Target, a glyoxalase-like domain-containing protein from Gammaproteobacteria: MSGPAQFGVIVYTANPAGLAHFYLELFDMVELKSTPELVSLGKEGLNIVLHSPPQGIEFTSPGPVKAFITVASIRDSKSRAEQLGGTALEGEWSNPIFKVANILDPENNPIQLREFI

Starting nanobody, numbered sequentially along its chain: QVQLQESGGGLVQAGGSLRLSCAASGRTSNIYIMGWYRQAPGKERELVATIGAKDIINYADSVRGRFTIARDNAKNTVYLQMNSLNPEDTAVYYCNAKSLGGGPFGVYRYWGQGTQVTVSS

Backbone model:
Amino acid sequence: MSGPAQFGVIVYTANPAGLAHFYLELFDMVELKSTPELVSLGKEGLNIVLHSPPQGIEFTSPGPVKAFITVASIRDSKSRAEQLGGTALEGEWSNPIFKVANILDPENNPIQLREFI
Amino acid sequence: QVQLQESGGGLVQAGGSLRLSCAASGRTSNIYIMGWYRQAPGKERELVATIGAKDIINYADSVRGRFTIARDNAKNTVYLQMNSLNPEDTAVYYCNAKSLGGGPFGVYRYWGQGTQVTVSS
Repeated sequence: MSGPAQFGVIVYTANPAGLAHFYLELFDMVELKSTPELVSLGKEGLNIVLHSPPQGIEFTSPGPVKAFITVASIRDSKSRAEQLGGTALEGEWSNPIFKVANILDPENNPIQLREFI
Repeated sequence: QVQLQESGGGLVQAGGSLRLSCAASGRTSNIYIMGWYRQAPGKERELVATIGAKDIINYADSVRGRFTIARDNAKNTVYLQMNSLNPEDTAVYYCNAKSLGGGPFGVYRYWGQGTQVTVSS
């Protein structure tokens, strides 16, 4: 299970360590690498890489991409997200297989939470 | 549907100030970021300032320290206070809102019609 990540997303942030703390604590991720310019987190074969922005590039957040992460309980995760500096958004939707809801991380990046029924 | 209406643009001499307003109407409860972009003649539209959940604010480097964004949630309105204006600030200023809509999908983006700001030297 060693080696560079093969699947993941990069989240650009001026504060990789600070933003990584949110994902670590909320989603029980594992820190795989930490430098001043990036923190790489892993869970179940997915990596989330919090990375300082490239020099001279300006990002408008959020972009069109929205991550989803399965959790044990949407309600508990929303409450925990608020405690960790994120924002729980109103609304919950379902199909026969799972429920979904939206939160924002501390930098207003949207995340879909999923909970299996 | 969200509608955005800008106001407060105009002609001003260099060194002067203007305050732009953007009122949001319609289904505004799911708006989580509002902000201002601008487009000068012959240039691409660029970010000026945004204000989001938990009052997280971002400014373009070119306006930091001169412009201030603020929000009145009771009125669903954002303001852009523009001080120390120079001719390079001349542009059409557009209000923008981002919303997670009434469903589980996507981010919806809404634009106003724009308001002209002209700074003469």

Every structure here is a computed model, and every binding outcome is a prediction drawn from those models rather than a measurement.

## Round 1: Y32V

The substitution Y32V, in the binder's CDR1, reduces predicted binding. The original tyrosine rests against target L104, whereas with valine the nanobody cannot be placed reliably on the target. A short, branched side chain may be unable to cover the leucine as a ring does. The starting design remains the baseline.

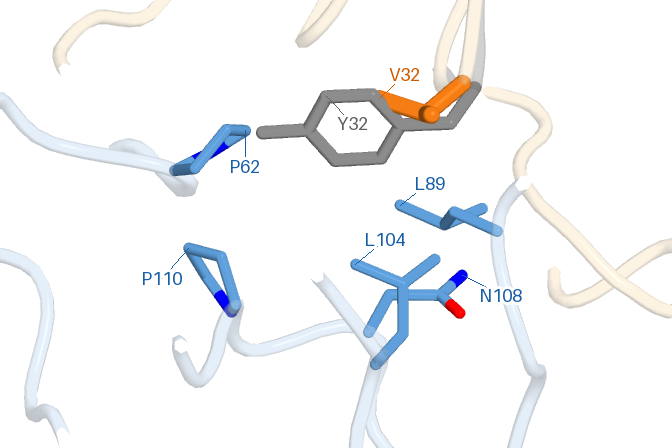
Y32V near target P62, L104 and P110, with the old side chain in gray, the new one in orange and target residues in blue. The close-ups each come from a single predicted structure, whose polar contacts are dashed; a bond that most other predictions lack is treated as absent in the text.

## Round 2: K54P and V107T

Together, K54P in CDR2 and V107T in CDR3 are predicted to be severely damaging. In the baseline, binder K54 forms a salt bridge with target E82 and leans on target T87, while binder V107 only grazes target G63 and P110. The variant has no dependable binding geometry. Proline removes the charge and restricts the backbone, a plausible cause, but the two substitutions cannot be judged separately.

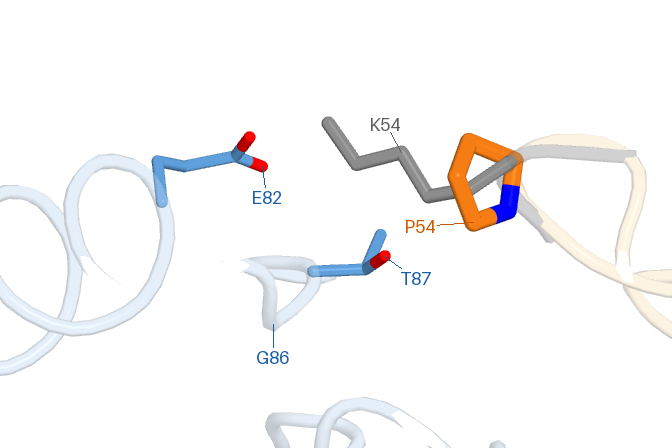
K54P beside target E82, G86 and T87, with the variant superimposed on the earlier design's pose.

## Round 3: K54G and K98L

Pairing K54G with the CDR3 substitution K98L gives a design that is inferior by the score. Glycine cannot pair with target E82, and leucine replaces a lysine that lightly brushes target T60, S61 and P62. The modelled complex is too uncertain to show new contacts, and either change could be responsible.

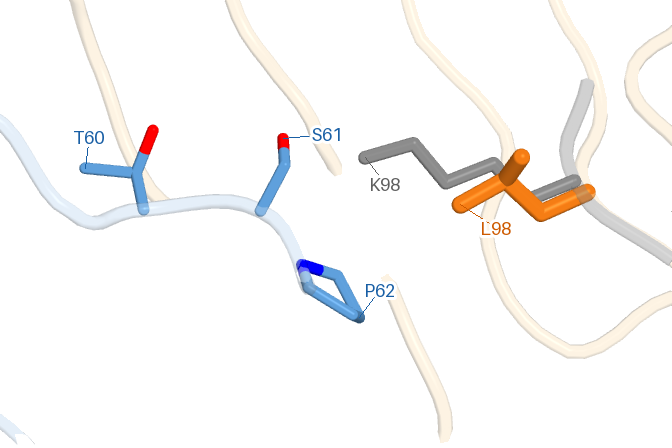
K98L beside target T60, S61 and P62.

## Round 4: K54N

Predicted binding falls with K54N alone. Asparagine is polar but neutral and shorter than lysine, so it cannot reproduce the salt bridge to E82 on the target's helix, and no convincing pose emerges. This isolated change suggests that the lysine's charge or reach matters, which also fits the two preceding rounds.

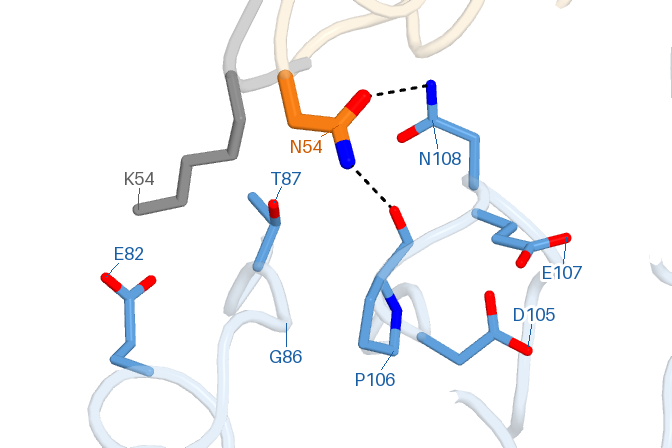
K54N with target E82, T87 and the stretch from D105 to N108.

## Round 5: G103A

G103A, in CDR3, is predicted to be tolerated. The glycine makes glancing contact with target W93 and N102, and alanine keeps only the touch on W93. Nearby, binder L100 gains packing against target K66. There seems to be room for a methyl group but no net benefit, so the baseline keeps glycine.

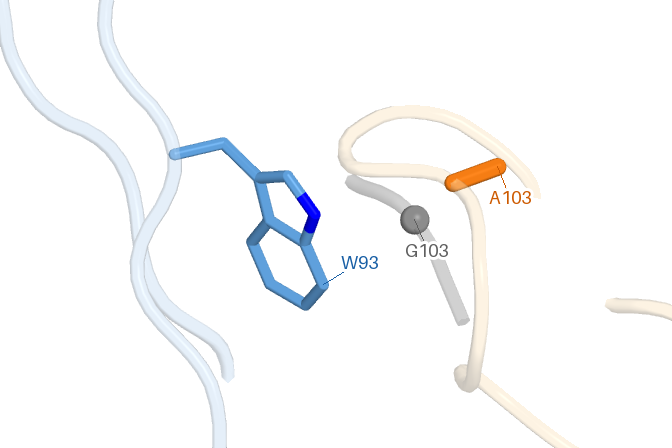
G103A next to target W93.

## Round 6: G103S

With G103S, predicted binding is essentially unchanged. Serine skims target W93 and N102 just as glycine does, and its hydroxyl gains no hydrogen bond to the target. The starting design is still the baseline.

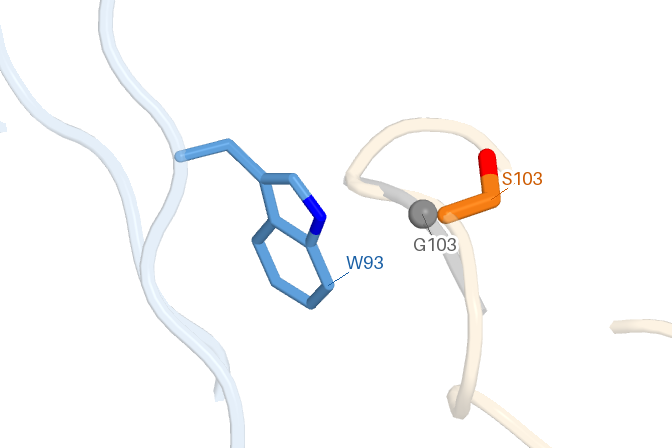
G103S next to target W93.

## Round 7: P104F

The CDR3 substitution P104F improves predicted binding. Proline packs against target W93 and uses its backbone to hydrogen-bond with target K66 and Q112. Phenylalanine spreads across a wider patch of the target, made of W93, S94, N95, F98 and V100. The backbone bonds to K66 and Q112 pass to binder G103, while binder L100 loses its contact with target L89.

The likely gain is that a large ring covers aromatic and aliphatic surface while the loop keeps its polar partners. P104F enters the baseline.

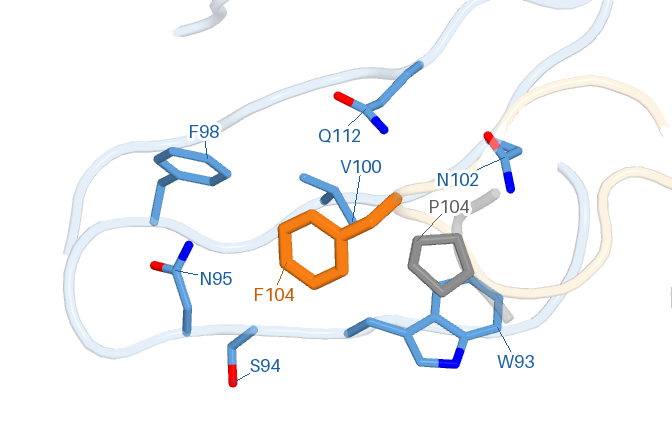
P104F among target W93, S94, N95, F98 and V100.

## Round 8: Y32L

Y32L sharply reduces predicted binding. Tyrosine's contact with target L104 gives way to a complex with no trustworthy arrangement. Since both valine and leucine do poorly, hydrophobicity alone appears insufficient here, and the flat shape of the ring may be what counts.

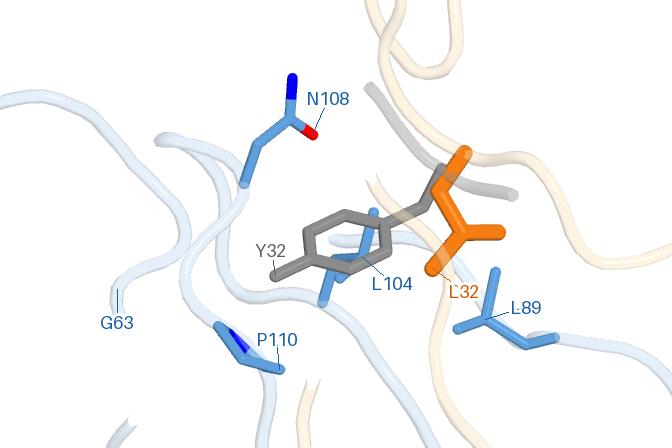
Y32L near target L89, L104, N108 and P110.

## Round 9: L100Q

L100Q, in CDR3, is predicted to be damaging. Leucine lies against target N102 and P110. Glutamine hydrogen-bonds to target K66 and N102 and packs against target L89 and N102, but gives up P110. Binder Y32 and K98 both gain contact with target P62.

There are losses elsewhere: binder L47 leaves target T60, binder K98 loses its hydrogen bond to the backbone of target S61, and binder G103 loses its bond to target K66. New hydrogen bonds need not be a net gain, since a polar group must shed water to make them and may displace existing partners. Leucine stays.

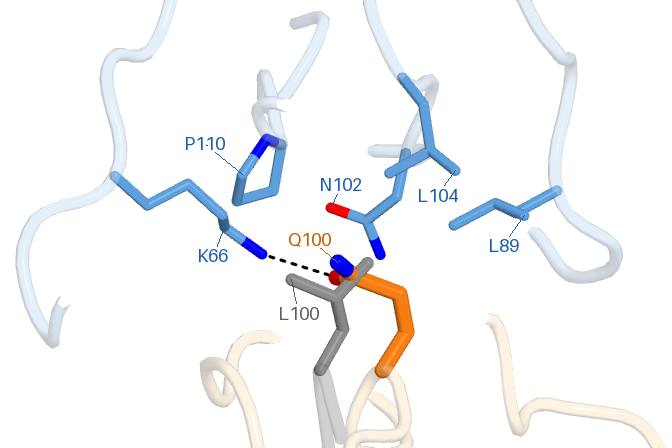
L100Q with target K66, L89, N102 and P110.

## Round 10: Y32F

Y32F is superior to the baseline by the score. Phenylalanine preserves the contact with target L104 and adds one with target P62. Unlike valine and leucine, it retains the aromatic ring, and dropping the hydroxyl probably suits these nonpolar neighbours. The baseline now carries Y32F and P104F.

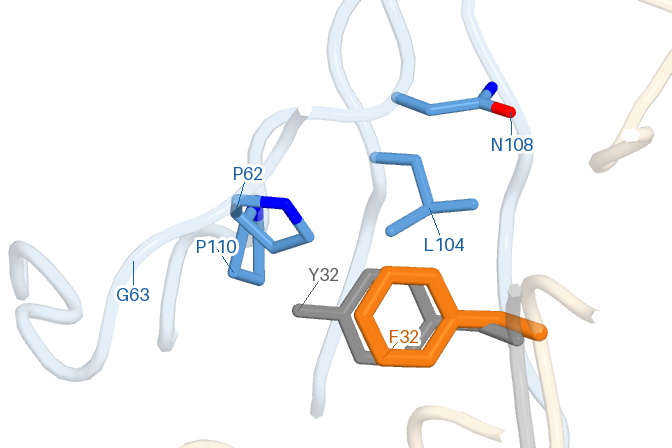
Y32F near target P62, G63 and L104.

## Round 11: F104A

Predicted binding drops steeply with F104A. All of the ring's packing on target W93, S94, N95, F98 and V100 disappears, leaving alanine in faint contact with target Q112. Binder G103 also loses its bond to target K66, and renewed contact between binder L100 and target L89 does not compensate. The ring seems both to fill the patch and to help position the neighbouring backbone.

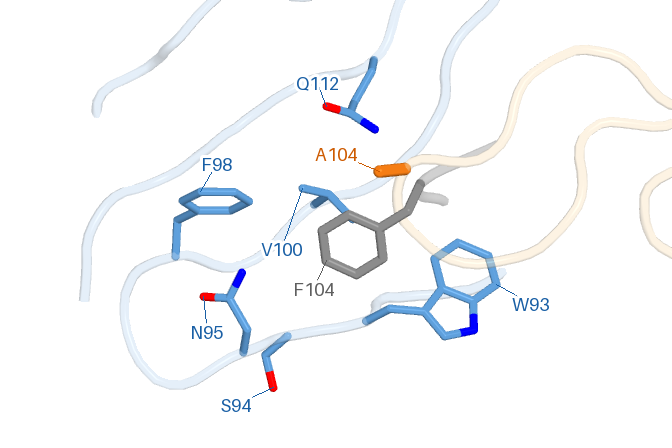
F104A with target W93, F98, V100 and Q112.

## Round 12: F32N and G103W

The combination of F32N and G103W is far inferior by the score. In the baseline, binder F32 sits against target P62 and L104, and the backbone of binder G103 bonds to target K66 and Q112. The variant cannot be positioned with confidence. Asparagine removes a nonpolar ring and tryptophan may crowd a closely fitted loop, but their separate effects are unknown.

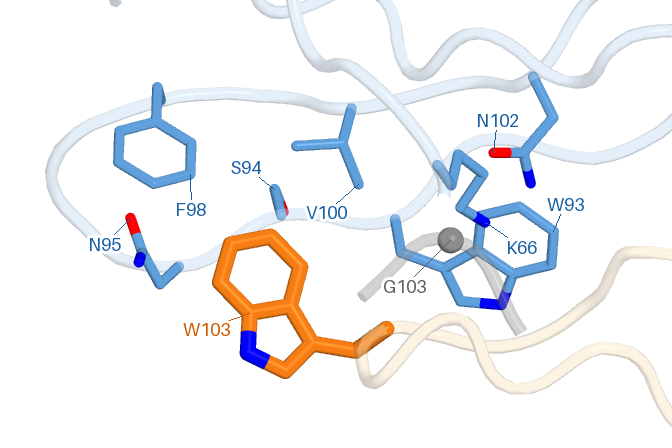
G103W amid target K66, W93, V100 and N102.

## Round 13: F104L

F104L lowers predicted binding, though less than alanine does. Where phenylalanine covers the target patch around W93 and F98, the binder's new leucine only just reaches target V100 and Q112. It apparently lacks the breadth to span this surface, so phenylalanine is retained.

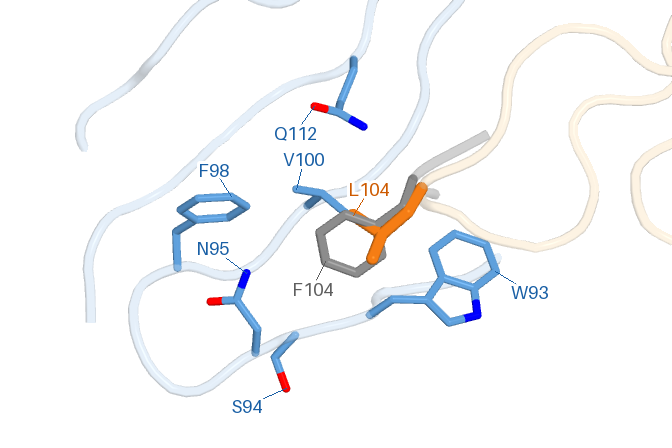
F104L with target W93, F98, V100 and Q112.

## Round 14: I56L and K98L

I56L in CDR2 and K98L in CDR3 are jointly predicted to be advantageous. At binder position 56, leucine keeps isoleucine's contact with target E107 and extends to target N108. At position 98, lysine packs against target S61 and P62, whereas leucine holds only P62. Binder R109 meanwhile gains a hydrogen bond to target S61.

Different branching may fit better at 56, and a nonpolar side chain at 98 may suit the target's proline, but neither can take the credit alone. The result also hints that K54G is the liability in round 3, although the backgrounds differ. Both leucines join the baseline.

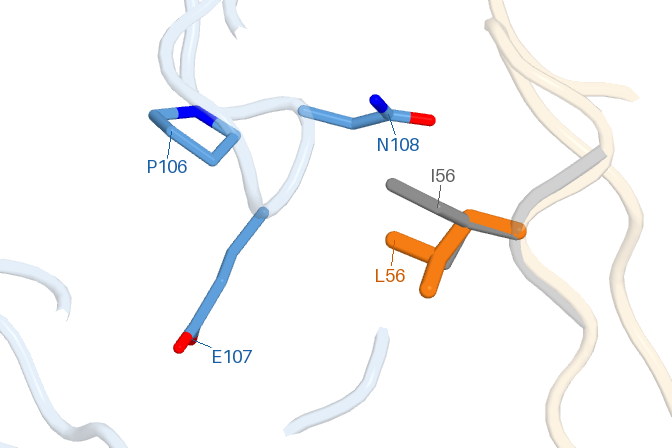
I56L beside target P106, E107 and N108.

## Round 15: N58D

N58D, in CDR2, leaves predicted binding about level. The asparagine has no consistent target partner, while aspartate lies against target F59. A carboxylate is a poor match for a nonpolar ring, which may be why the added contact brings no clear benefit. It is not carried forward.

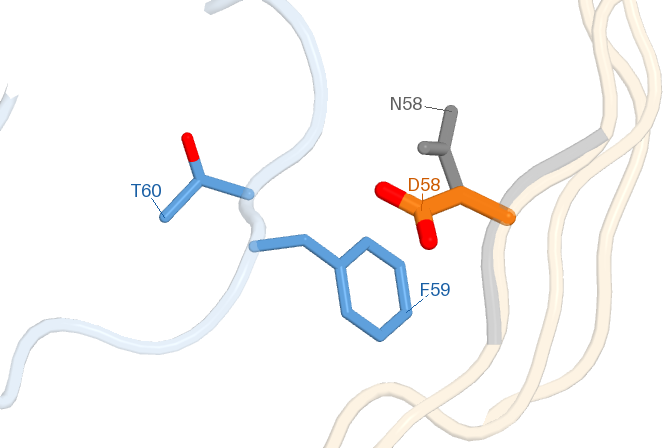
N58D beside target F59 and T60.

## Round 16: Y59W

The neighbouring substitution Y59W is predicted to be neutral. Tyrosine and tryptophan each make only marginal contact with target E58, so the larger ring seems to have little to engage. The baseline keeps tyrosine.

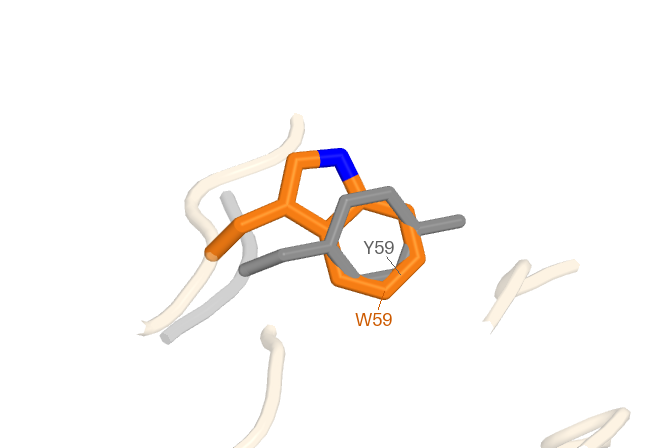
Y59W on the binder, with no target residue close enough to be drawn.

## The resulting design

The best design overall comes from round 14 and carries Y32F, I56L, K98L and P104F. Its predicted binding is greatly improved over the start, and its interface is modelled with confidence.

Final sequence: QVQLQESGGGLVQAGGSLRLSCAASGRTSNIFIMGWYRQAPGKERELVATIGAKDLINYADSVRGRFTIARDNAKNTVYLQMNSLNPEDTAVYYCNALSLGGGFFGVYRYWGQGTQVTVSS

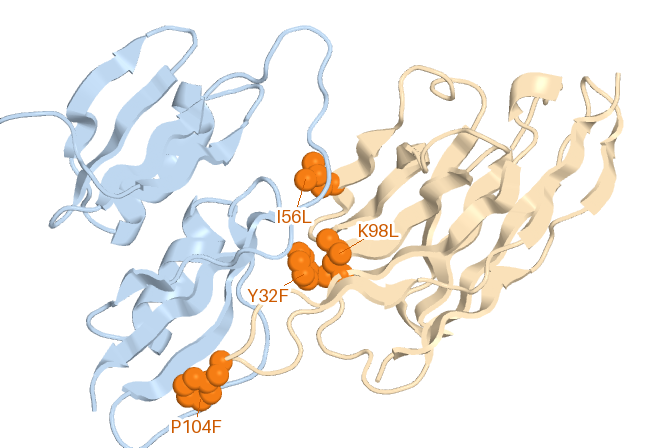
The whole final complex, with the target in pale blue, the binder in pale orange and side chains that differ from the start as orange spheres.

## What this target wants

The predictions favor aromatic rings at two binder positions. F104 covers the target patch around W93, F98 and V100, and F32 rests on target L104. Smaller aliphatic residues do worse at both.

They also favor lysine at binder position 54, opposite target E82, and leucine at 100, against target N102 and P110. Leucines at 56 and 98 are favored as a pair, the first meeting target E107 and N108 and the second target P62. Polar anchors complete the modelled interface: the binder's backbone bonds to target N108 through A53, to target K66 through G103 and F105, and to target Q112 through G103, while binder R109 bonds to target S61 and the backbone of target P62.

A small residue looks safest at binder position 103, although alanine and serine are tested only before P104F. The changes tried at binder positions 58 and 59 offer no clear predicted gain. Above all, the predictions argue against removing either ring, giving up the lysine at 54, or trading leucine's packing at 100 for glutamine's hydrogen bonds.